# Mutations in a minibinder against a predicted 3-hydroxylacyl-ACP dehydratase

The target is a predicted 3-hydroxylacyl-(acyl carrier protein) dehydratase from a mine drainage metagenome.

Target sequence: MPEYPDLAELLPLAGRAILLDKIVTEGAKGVTTLARITSEHPFYSVELGGVPSWVGIELMAQTIGLHAGLVAQREHRLPRVGYLLGTRRYVPAVPFFQEDTELVIAAEKLYSDAAGLGAYACIIESSGKLLVNATVIVYQGKEDANT

Starting binder: ELTVEEVIRKISEAIEAAEESDPDEVVELTVTMRKKGFVWRIRLRARKDPDDGELEFSLVITFEED

The predicted pose of the binder on its target:
Amino acid sequence: MPEYPDLAELLPLAGRAILLDKIVTEGAKGVTTLARITSEHPFYSVELGGVPSWVGIELMAQTIGLHAGLVAQREHRLPRVGYLLGTRRYVPAVPFFQEDTELVIAAEKLYSDAAGLGAYACIIESSGKLLVNATVIVYQGKEDANT
Amino acid sequence: ELTVEEVIRKISEAIEAAEESDPDEVVELTVTMRKKGFVWRIRLRARKDPDDGELEFSLVITFEED
Repeated sequence: MPEYPDLAELLPLAGRAILLDKIVTEGAKGVTTLARITSEHPFYSVELGGVPSWVGIELMAQTIGLHAGLVAQREHRLPRVGYLLGTRRYVPAVPFFQEDTELVIAAEKLYSDAAGLGAYACIIESSGKLLVNATVIVYQGKEDANT
Repeated sequence: ELTVEEVIRKISEAIEAAEESDPDEVVELTVTMRKKGFVWRIRLRARKDPDDGELEFSLVITFEED
């Protein structure tokens, strides 16, 4: 069974800003992660009974960051700061993610270049049903994520 | 400081405004909420792509201890 490092070691974020629970699989071009929606989620809304679907953009961005962090670890370097530049066609099938839903987030690299620009095809599913997809454009700078 | 419900409403309104704006007109919003001992900052930037009319946006969430 593959065992992955703590997510906080892979992402240049303070630990409680991490919205993902764990990495499920890693492939050559990306990763798949899990996030369970609970009432403890920072963006949980009692009125919705869940978390608004636009939070999925951050779930996708953090999943991309985990892929980059795994690559950095294999290359024996610290993770670098990444920036979300934008998304295309972020059209969720639902207005919010219900409480007690387990989200599966997958990010697969479409391209990247030496300047640090990258694009990922990202999806979020639950129980095999597609909830949202998008192309996510990111930039990874040359500076380490340390303070 | 906003409640989570107020943040959700403001972001939804901003996305809707961007969908109804002229292409290349940038809609920007920064909102802050306090929750679970942290100050959460959400920065949204959205516009319609002038070539295909697709909504293009970024939403960045950061936090710091209260």

The structures and the direction of every binding change described here were predicted computationally, and none was confirmed by measurement.

## K36N, L59M and F63L

The first mutant combined three mutations in the binder: K36N in a loop, and L59M and F63L on strand 3. Its predicted affinity was about the same as that of the starting design, which stayed the incumbent. K36 had formed a salt bridge with the target's E40, whereas N36 only grazed P42. M59 kept the contact that L59 had made with W54 and added I57. L63 still touched A17 but lost F63's contact with R16, and the binder's I61 no longer rested against F43. Gains and losses may have roughly cancelled, but with three mutations made together, no single effect can be read from this mutant.

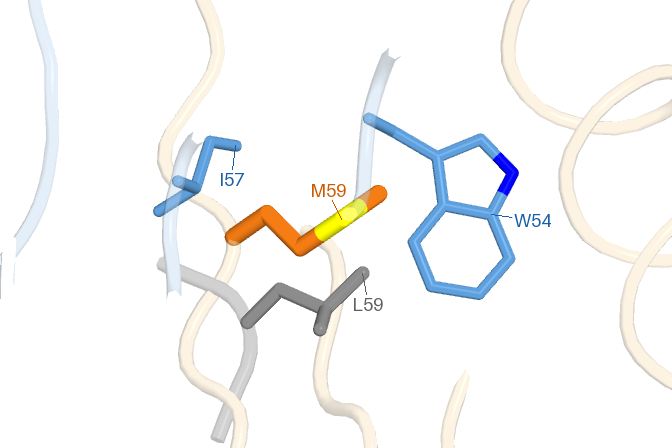
Close-up of L59M with the target's W54 and I57; the old side chain is gray, the new one orange and the target's residues blue. Dashes in these pictures mark polar contacts in a single prediction; the description keeps to bonds found in a majority of the models.

## E5R

This mutant replaced the acidic E5 on helix 1 with a basic arginine. The mutation was predicted to impair binding, so the incumbent was kept. The E5 side chain had hydrogen-bonded to the backbone of the target's V46 and lain against E47, despite the like charges of the two acids. No reliable position was predicted for R5, so its new contacts are unknown. Charge alone would have suggested the opposite result, since arginine should suit a neighboring glutamate better. The contacts do not explain why the swap was unfavorable; they show only that E5 had a useful hydrogen bond to lose.

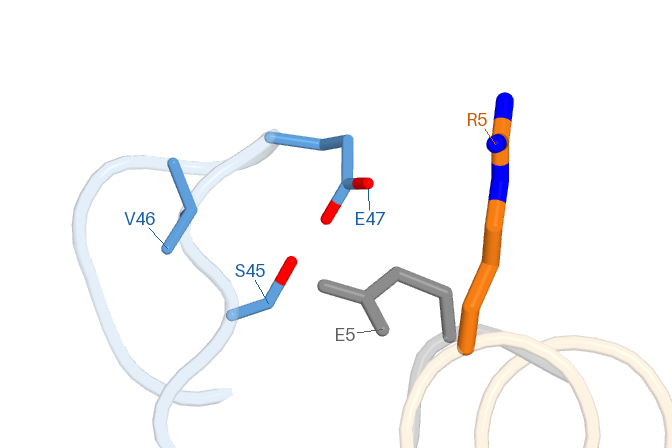
Close-up of E5R with the target's S45, V46 and E47.

## L59K

Here the greasy L59 in strand 3 became a charged lysine. Predicted affinity decreased, and the incumbent stayed in place. L59 had rested against W54, a large aromatic residue on a target helix. The placement of K59 was too uncertain to describe its contacts. A likely reason for the loss is polarity: a charged side chain is a poor substitute for leucine beside a mostly nonpolar ring.

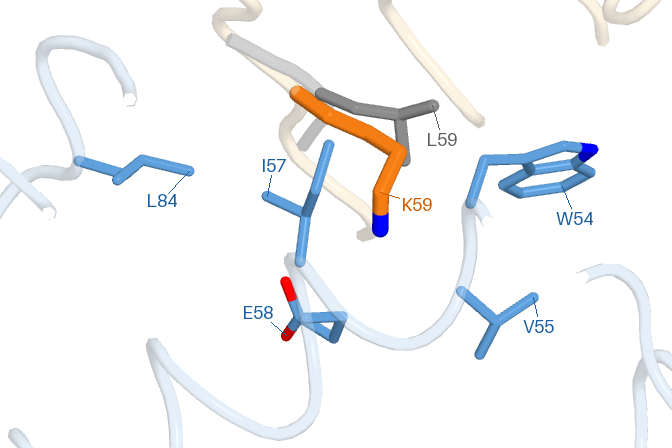
Close-up of L59K with the target's W54, V55, I57, E58 and L84.

## I42F

This mutant exchanged I42, in the middle strand of the binder's sheet, for phenylalanine. Predicted affinity was far lower, and the mutation was not carried forward. I42 had been in contact with F43, a target loop residue that several binder side chains share. After the change, the model gave no dependable placement for F42. Both residues are hydrophobic, so lost greasiness cannot be the explanation. The larger size of the phenylalanine ring is the more plausible one.

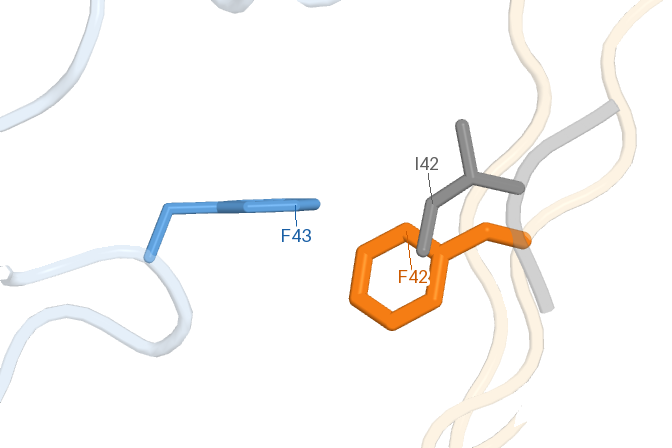
Close-up of I42F with the target's F43.

## F63A

The F63A mutant cut a large aromatic side chain near the end of strand 3 down to a single methyl group. It was predicted to improve binding and became the new incumbent. F63 had lain against R16 and A17 in a target loop. A63 gave up the contact with A17 but stayed against R16, and the two residues now formed a hydrogen bond between their backbones. Elsewhere, the side chain of K35 gained a hydrogen bond to the backbone of P42, and V60 came to rest on L84. The small alanine may have let the binder's strand sit closer to the loop, which would fit the new backbone bond.

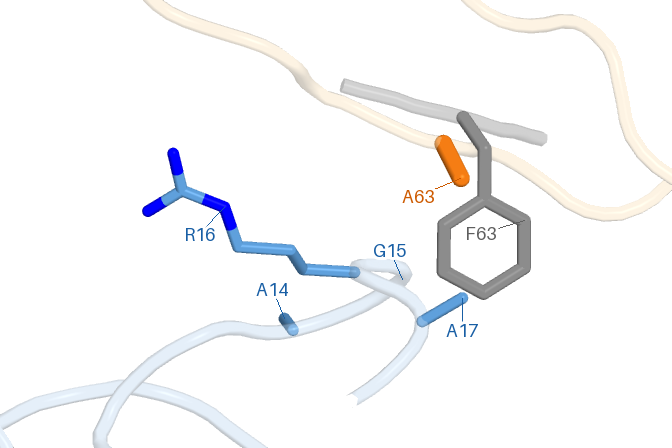
Close-up of F63A with the target's A14, G15, R16 and A17.

## K36H

Built on the F63A incumbent, this mutant put histidine in place of the loop lysine K36. Predicted affinity barely moved, and the incumbent was retained. K36 had both touched E40 and formed a salt bridge with it. H36 kept the contact without the salt bridge, and the binder's V60 lost its contact with L84. The lysine's salt bridge therefore seems to have added little overall, perhaps because charged groups must give up water to pair.

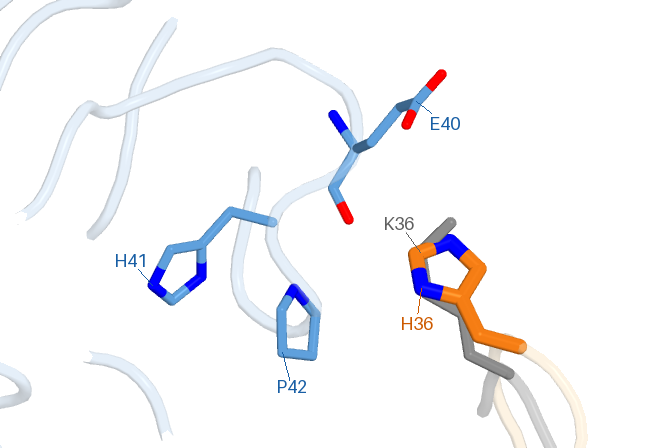
Close-up of K36H with the target's E40, H41 and P42.

## K36N

The same loop position was next changed to asparagine, this time as a single mutation. The result was again level with the incumbent, which did not change. In place of the lysine's salt bridge with E40, the N36 side chain hydrogen-bonded to E40's backbone. I8 on helix 1 gained a contact with S45, while V60 again lost L84. An uncharged polar side chain appears able to replace the lysine here, exchanging one polar interaction for another.

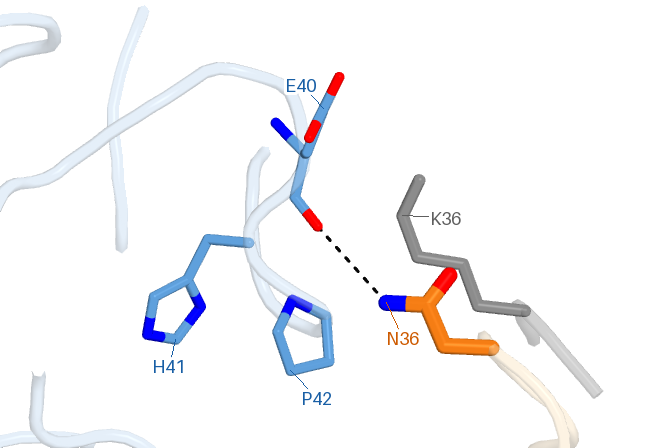
Close-up of K36N with the target's E40, H41 and P42.

## I61V

This mutant shortened I61, on strand 3, by one carbon. Predicted affinity was lower, so isoleucine was kept. I61 had reached both F43 and E58 on the target. V61 still met F43 but no longer touched E58. Since the two side chains are alike in character, the likeliest cause is size: valine is slightly too small to fill the same space.

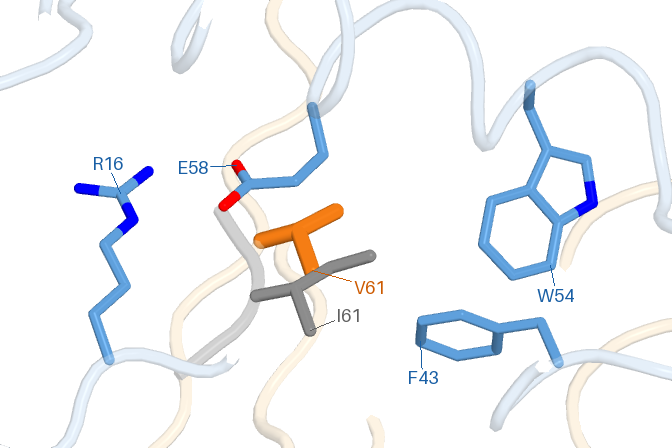
Close-up of I61V with the target's R16, F43, W54 and E58.

## E64S

Near the binder's C-terminal end, E64S replaced an acidic side chain with a small polar one. No real change in binding was predicted, and the incumbent stood. Both E64 and S64 made only glancing contact with G15. With so little at stake before or after the mutation, a neutral result is unsurprising.

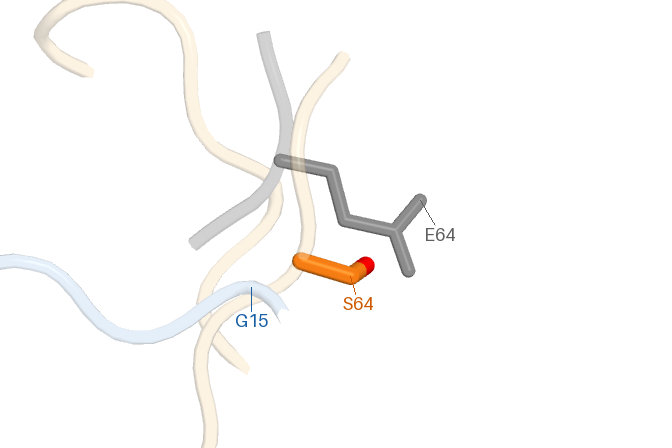
Close-up of E64S with the target's G15.

## I42W, D49E and E54Q

This mutant carried three mutations across strands 2 and 3: I42W, D49E and E54Q. Its predicted affinity was far lower, and none of the three was kept. I42 had touched F43, D49 had formed a salt bridge with R88, and E54 had both touched R89 and paired with its charge. None of the new side chains could be placed with any certainty. D49E preserves the negative charge, E54Q removes one, and I42W adds a great deal of bulk. The bulk is a reasonable suspect, given the result for I42F, but this mutant does not separate the three effects.

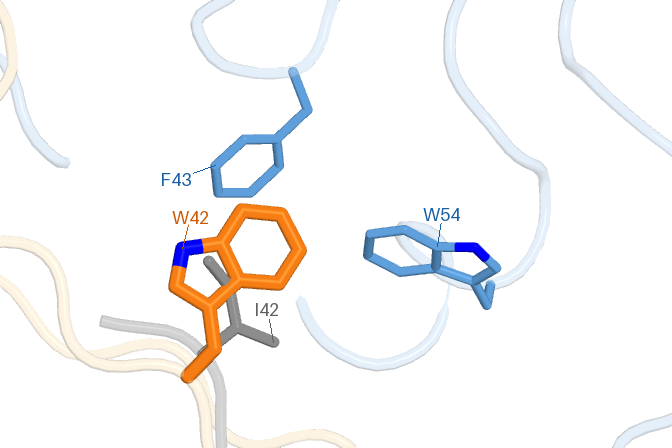
Close-up of I42W with the target's F43 and W54.

## K36N, I42L and E64Q

Another triple mutant joined K36N in the loop, I42L on strand 2 and E64Q on strand 3. Predicted affinity increased, and all three mutations passed into the new incumbent. N36 hydrogen-bonded to E40's backbone, as it had when tested alone. L42 kept I42's contact with F43 and added one with W54. Q64 had no lasting contact with the target. On helix 1, I8 now met S45 and W54, and S12 formed a hydrogen bond with W54. In exchange, K35 lost its hydrogen bond to P42's backbone and V60 its contact with L84.

K36N alone had been neutral in this same background, so the gain probably involved I42L, E64Q or the combination. Leucine's extra contact with W54 makes I42L an attractive candidate, though it was never tested by itself.

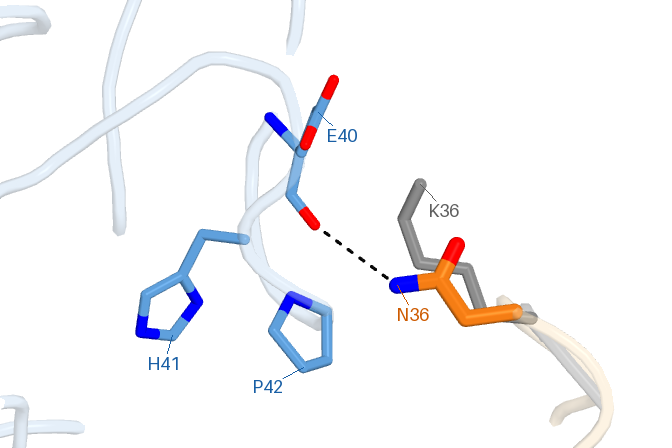
Close-up of K36N with the target's E40, H41 and P42.

## L42H

Starting from the new incumbent, this mutant turned L42 into histidine. Predicted affinity fell sharply, and leucine remained. L42 had touched both F43 and W54; H42 kept only F43. The binder's E54 also lost its contact with R89. Histidine is more polar than leucine, which probably makes it a poor fit between two aromatic target residues.

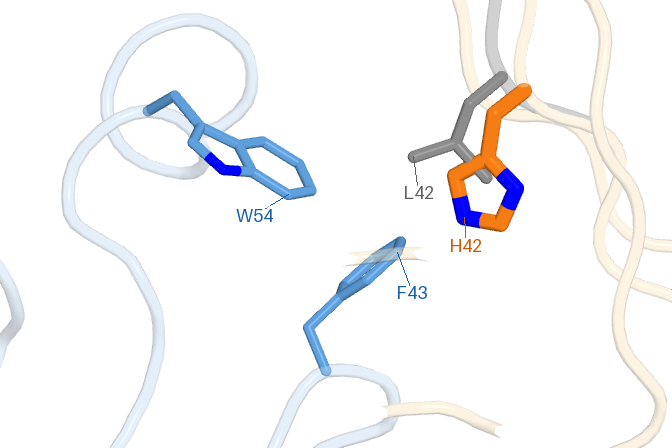
Close-up of L42H with the target's F43 and W54.

## S58K

On strand 3, S58K replaced a small polar residue with a long, charged one. The mutant was predicted to bind about as well as the incumbent, which was left as it was. S58 had rested on L84. K58 moved on to the neighboring L85 and G86 in the same target strand. One modest set of contacts seems to have replaced another, so this position appears to tolerate both size and charge.

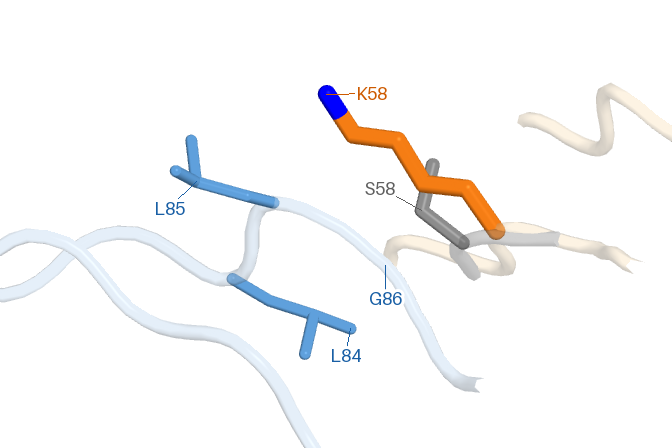
Close-up of S58K with the target's L84, L85 and G86.

## W40Q

This mutant swapped W40, a large aromatic residue on strand 2, for glutamine. It was predicted to impair binding severely, and tryptophan was retained. W40 had covered A17, P42 and F43 together, while Q40 touched only R16. The side chain of E5 also lost a hydrogen bond to E47's backbone. Two new hydrogen bonds appeared, from K35's side chain to the backbone of H41 and from I61's backbone to R16, but they did not make up for the loss. The probable reason is that glutamine lacks the broad nonpolar surface that tryptophan laid over three target residues.

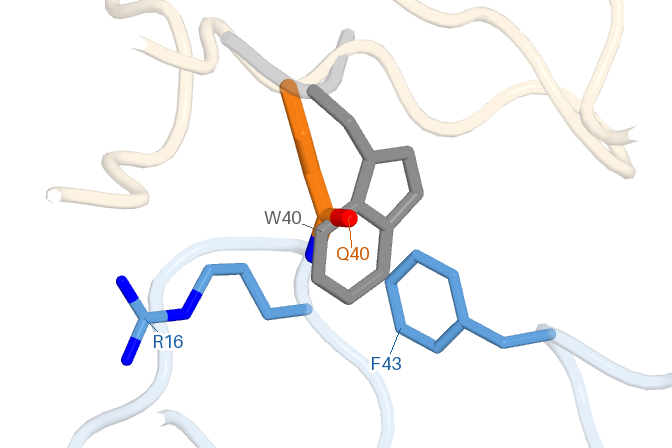
Close-up of W40Q with the target's R16 and F43, the old binder laid onto the new pose.

## K35A

The K35A mutant trimmed a long, charged side chain on strand 1 to a methyl group. Predicted affinity was higher, and alanine was carried into the new incumbent. Both K35 and A35 touched P42, so the direct contact survived the loss of length and charge. Around it, N36 gained contact with P42, F38 with A17, and E56 with R88, while E5 lost its hydrogen bond to E47's backbone. K35 had no acidic partner on the target, so removing its charge may have cost little. Why the change was an improvement, rather than merely neutral, is not settled by these contacts.

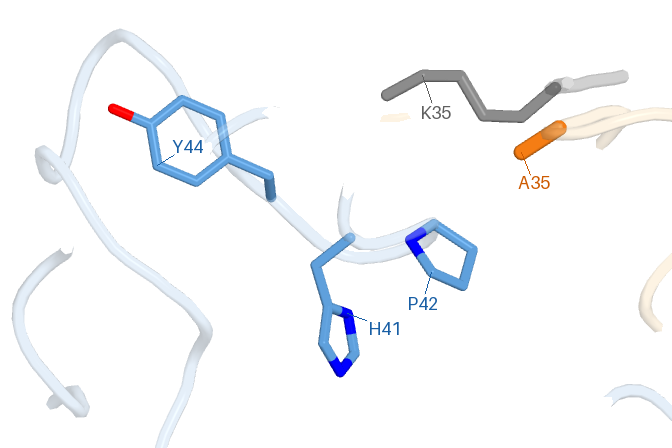
Close-up of K35A with the target's H41, P42 and Y44.

## I8H

On helix 1, I8H replaced a greasy side chain with a polar aromatic one. Predicted affinity decreased, and the incumbent kept its isoleucine. I8 had touched S45, P52 and W54. H8 retained P52 and W54, and even formed a hydrogen bond with W54, but lost S45. Its neighbors shifted too: S12 lost its hydrogen bond to W54 and I15 its contact there, while V4 gained S45, V7 gained W54, and E65 formed a salt bridge with R16. Histidine's polarity probably suits this largely nonpolar patch less well, and the new interactions were not enough to compensate.

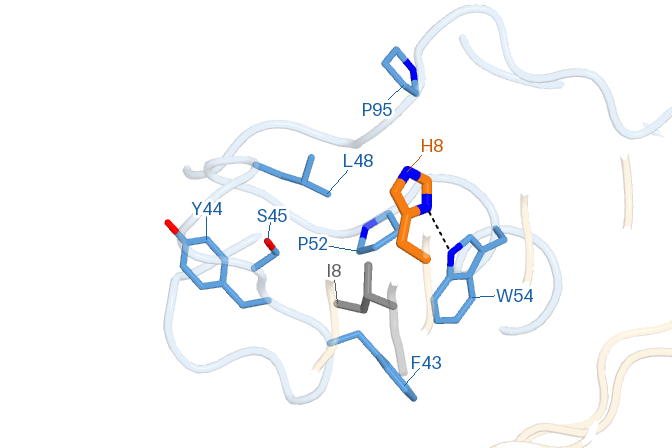
Close-up of I8H with the target's F43, Y44, S45, L48, P52, W54 and P95.

## V4T

Also on helix 1, V4T exchanged a nonpolar side chain for a polar one of similar size. The prediction showed no meaningful difference, so valine was kept. V4 had rested against F43, while T4 made only slight contact with P42, F43 and Y44. The similar size of the two residues may explain why the weaker contact cost so little.

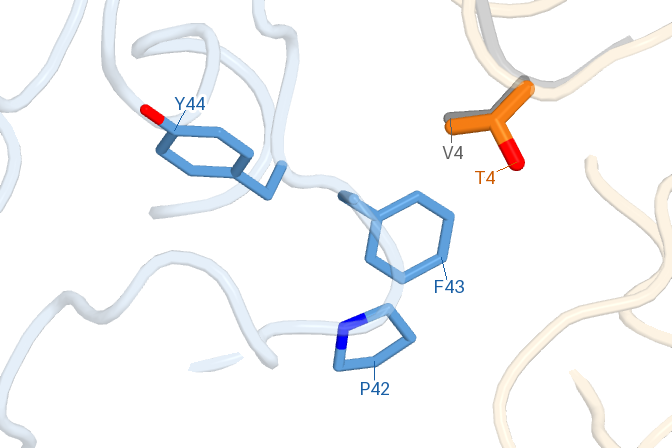
Close-up of V4T with the target's P42, F43 and Y44.

## The final design

The best design overall was the K35A mutant, which carried K35A, K36N, I42L, F63A and E64Q relative to the start. Its predicted affinity was far higher than that of the starting design.

Final binder: ELTVEEVIRKISEAIEAAEESDPDEVVELTVTMRANGFVWRLRLRARKDPDDGELEFSLVITAQED

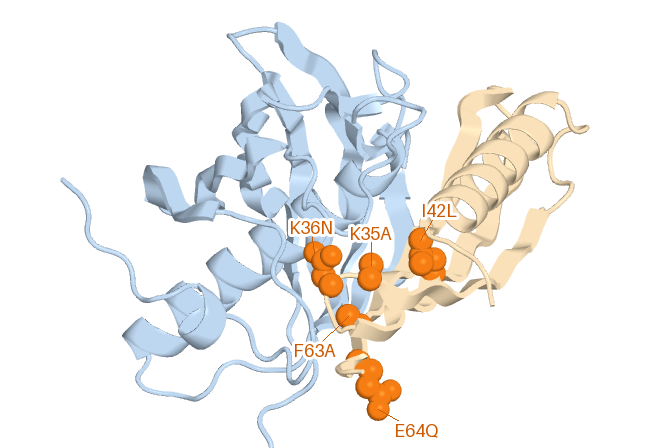
The whole final complex, with the target in pale blue, the binder in pale orange and the side chains that differ from the start as orange spheres.

## What this target wants from a binder

The predictions favor a nonpolar core built around the target's F43 and W54. Position 42 lies at its center and appears to want a medium-sized aliphatic residue. Isoleucine served, and leucine arrived with an improvement, though in company. Phenylalanine and histidine were each strongly unfavorable, and tryptophan appeared in a triple mutant that also fared badly. At position 40, by contrast, a broad aromatic side chain is favored to cover A17, P42 and F43.

Around that core, isoleucine is preferred at positions 8 and 61, where a polar ring and a slightly shorter side chain, respectively, lowered predicted affinity. Position 59 should stay nonpolar to face W54: lysine was unfavorable, while methionine was tolerated within a neutral triple mutant.

Smaller is better in two places. Alanine was favored over lysine at position 35, beside P42, and over phenylalanine at position 63, beside R16.

The target's R88 and R89 make acidic residues sensible at positions 49, 52, 54 and 56. This rests mainly on the salt bridges seen in the models, since 49 and 54 were changed only together with I42W, and 52 and 56 not at all. E5 is also worth keeping: arginine was worse there, even though E47 is close by.

Positions 4, 36, 58 and 64 look more forgiving, and so are better places to adjust other properties of the binder than to seek large gains. What the predictions advise against is extra bulk at position 42, polar replacements at 8, 40 and 42, and positive charge at 5 and 59.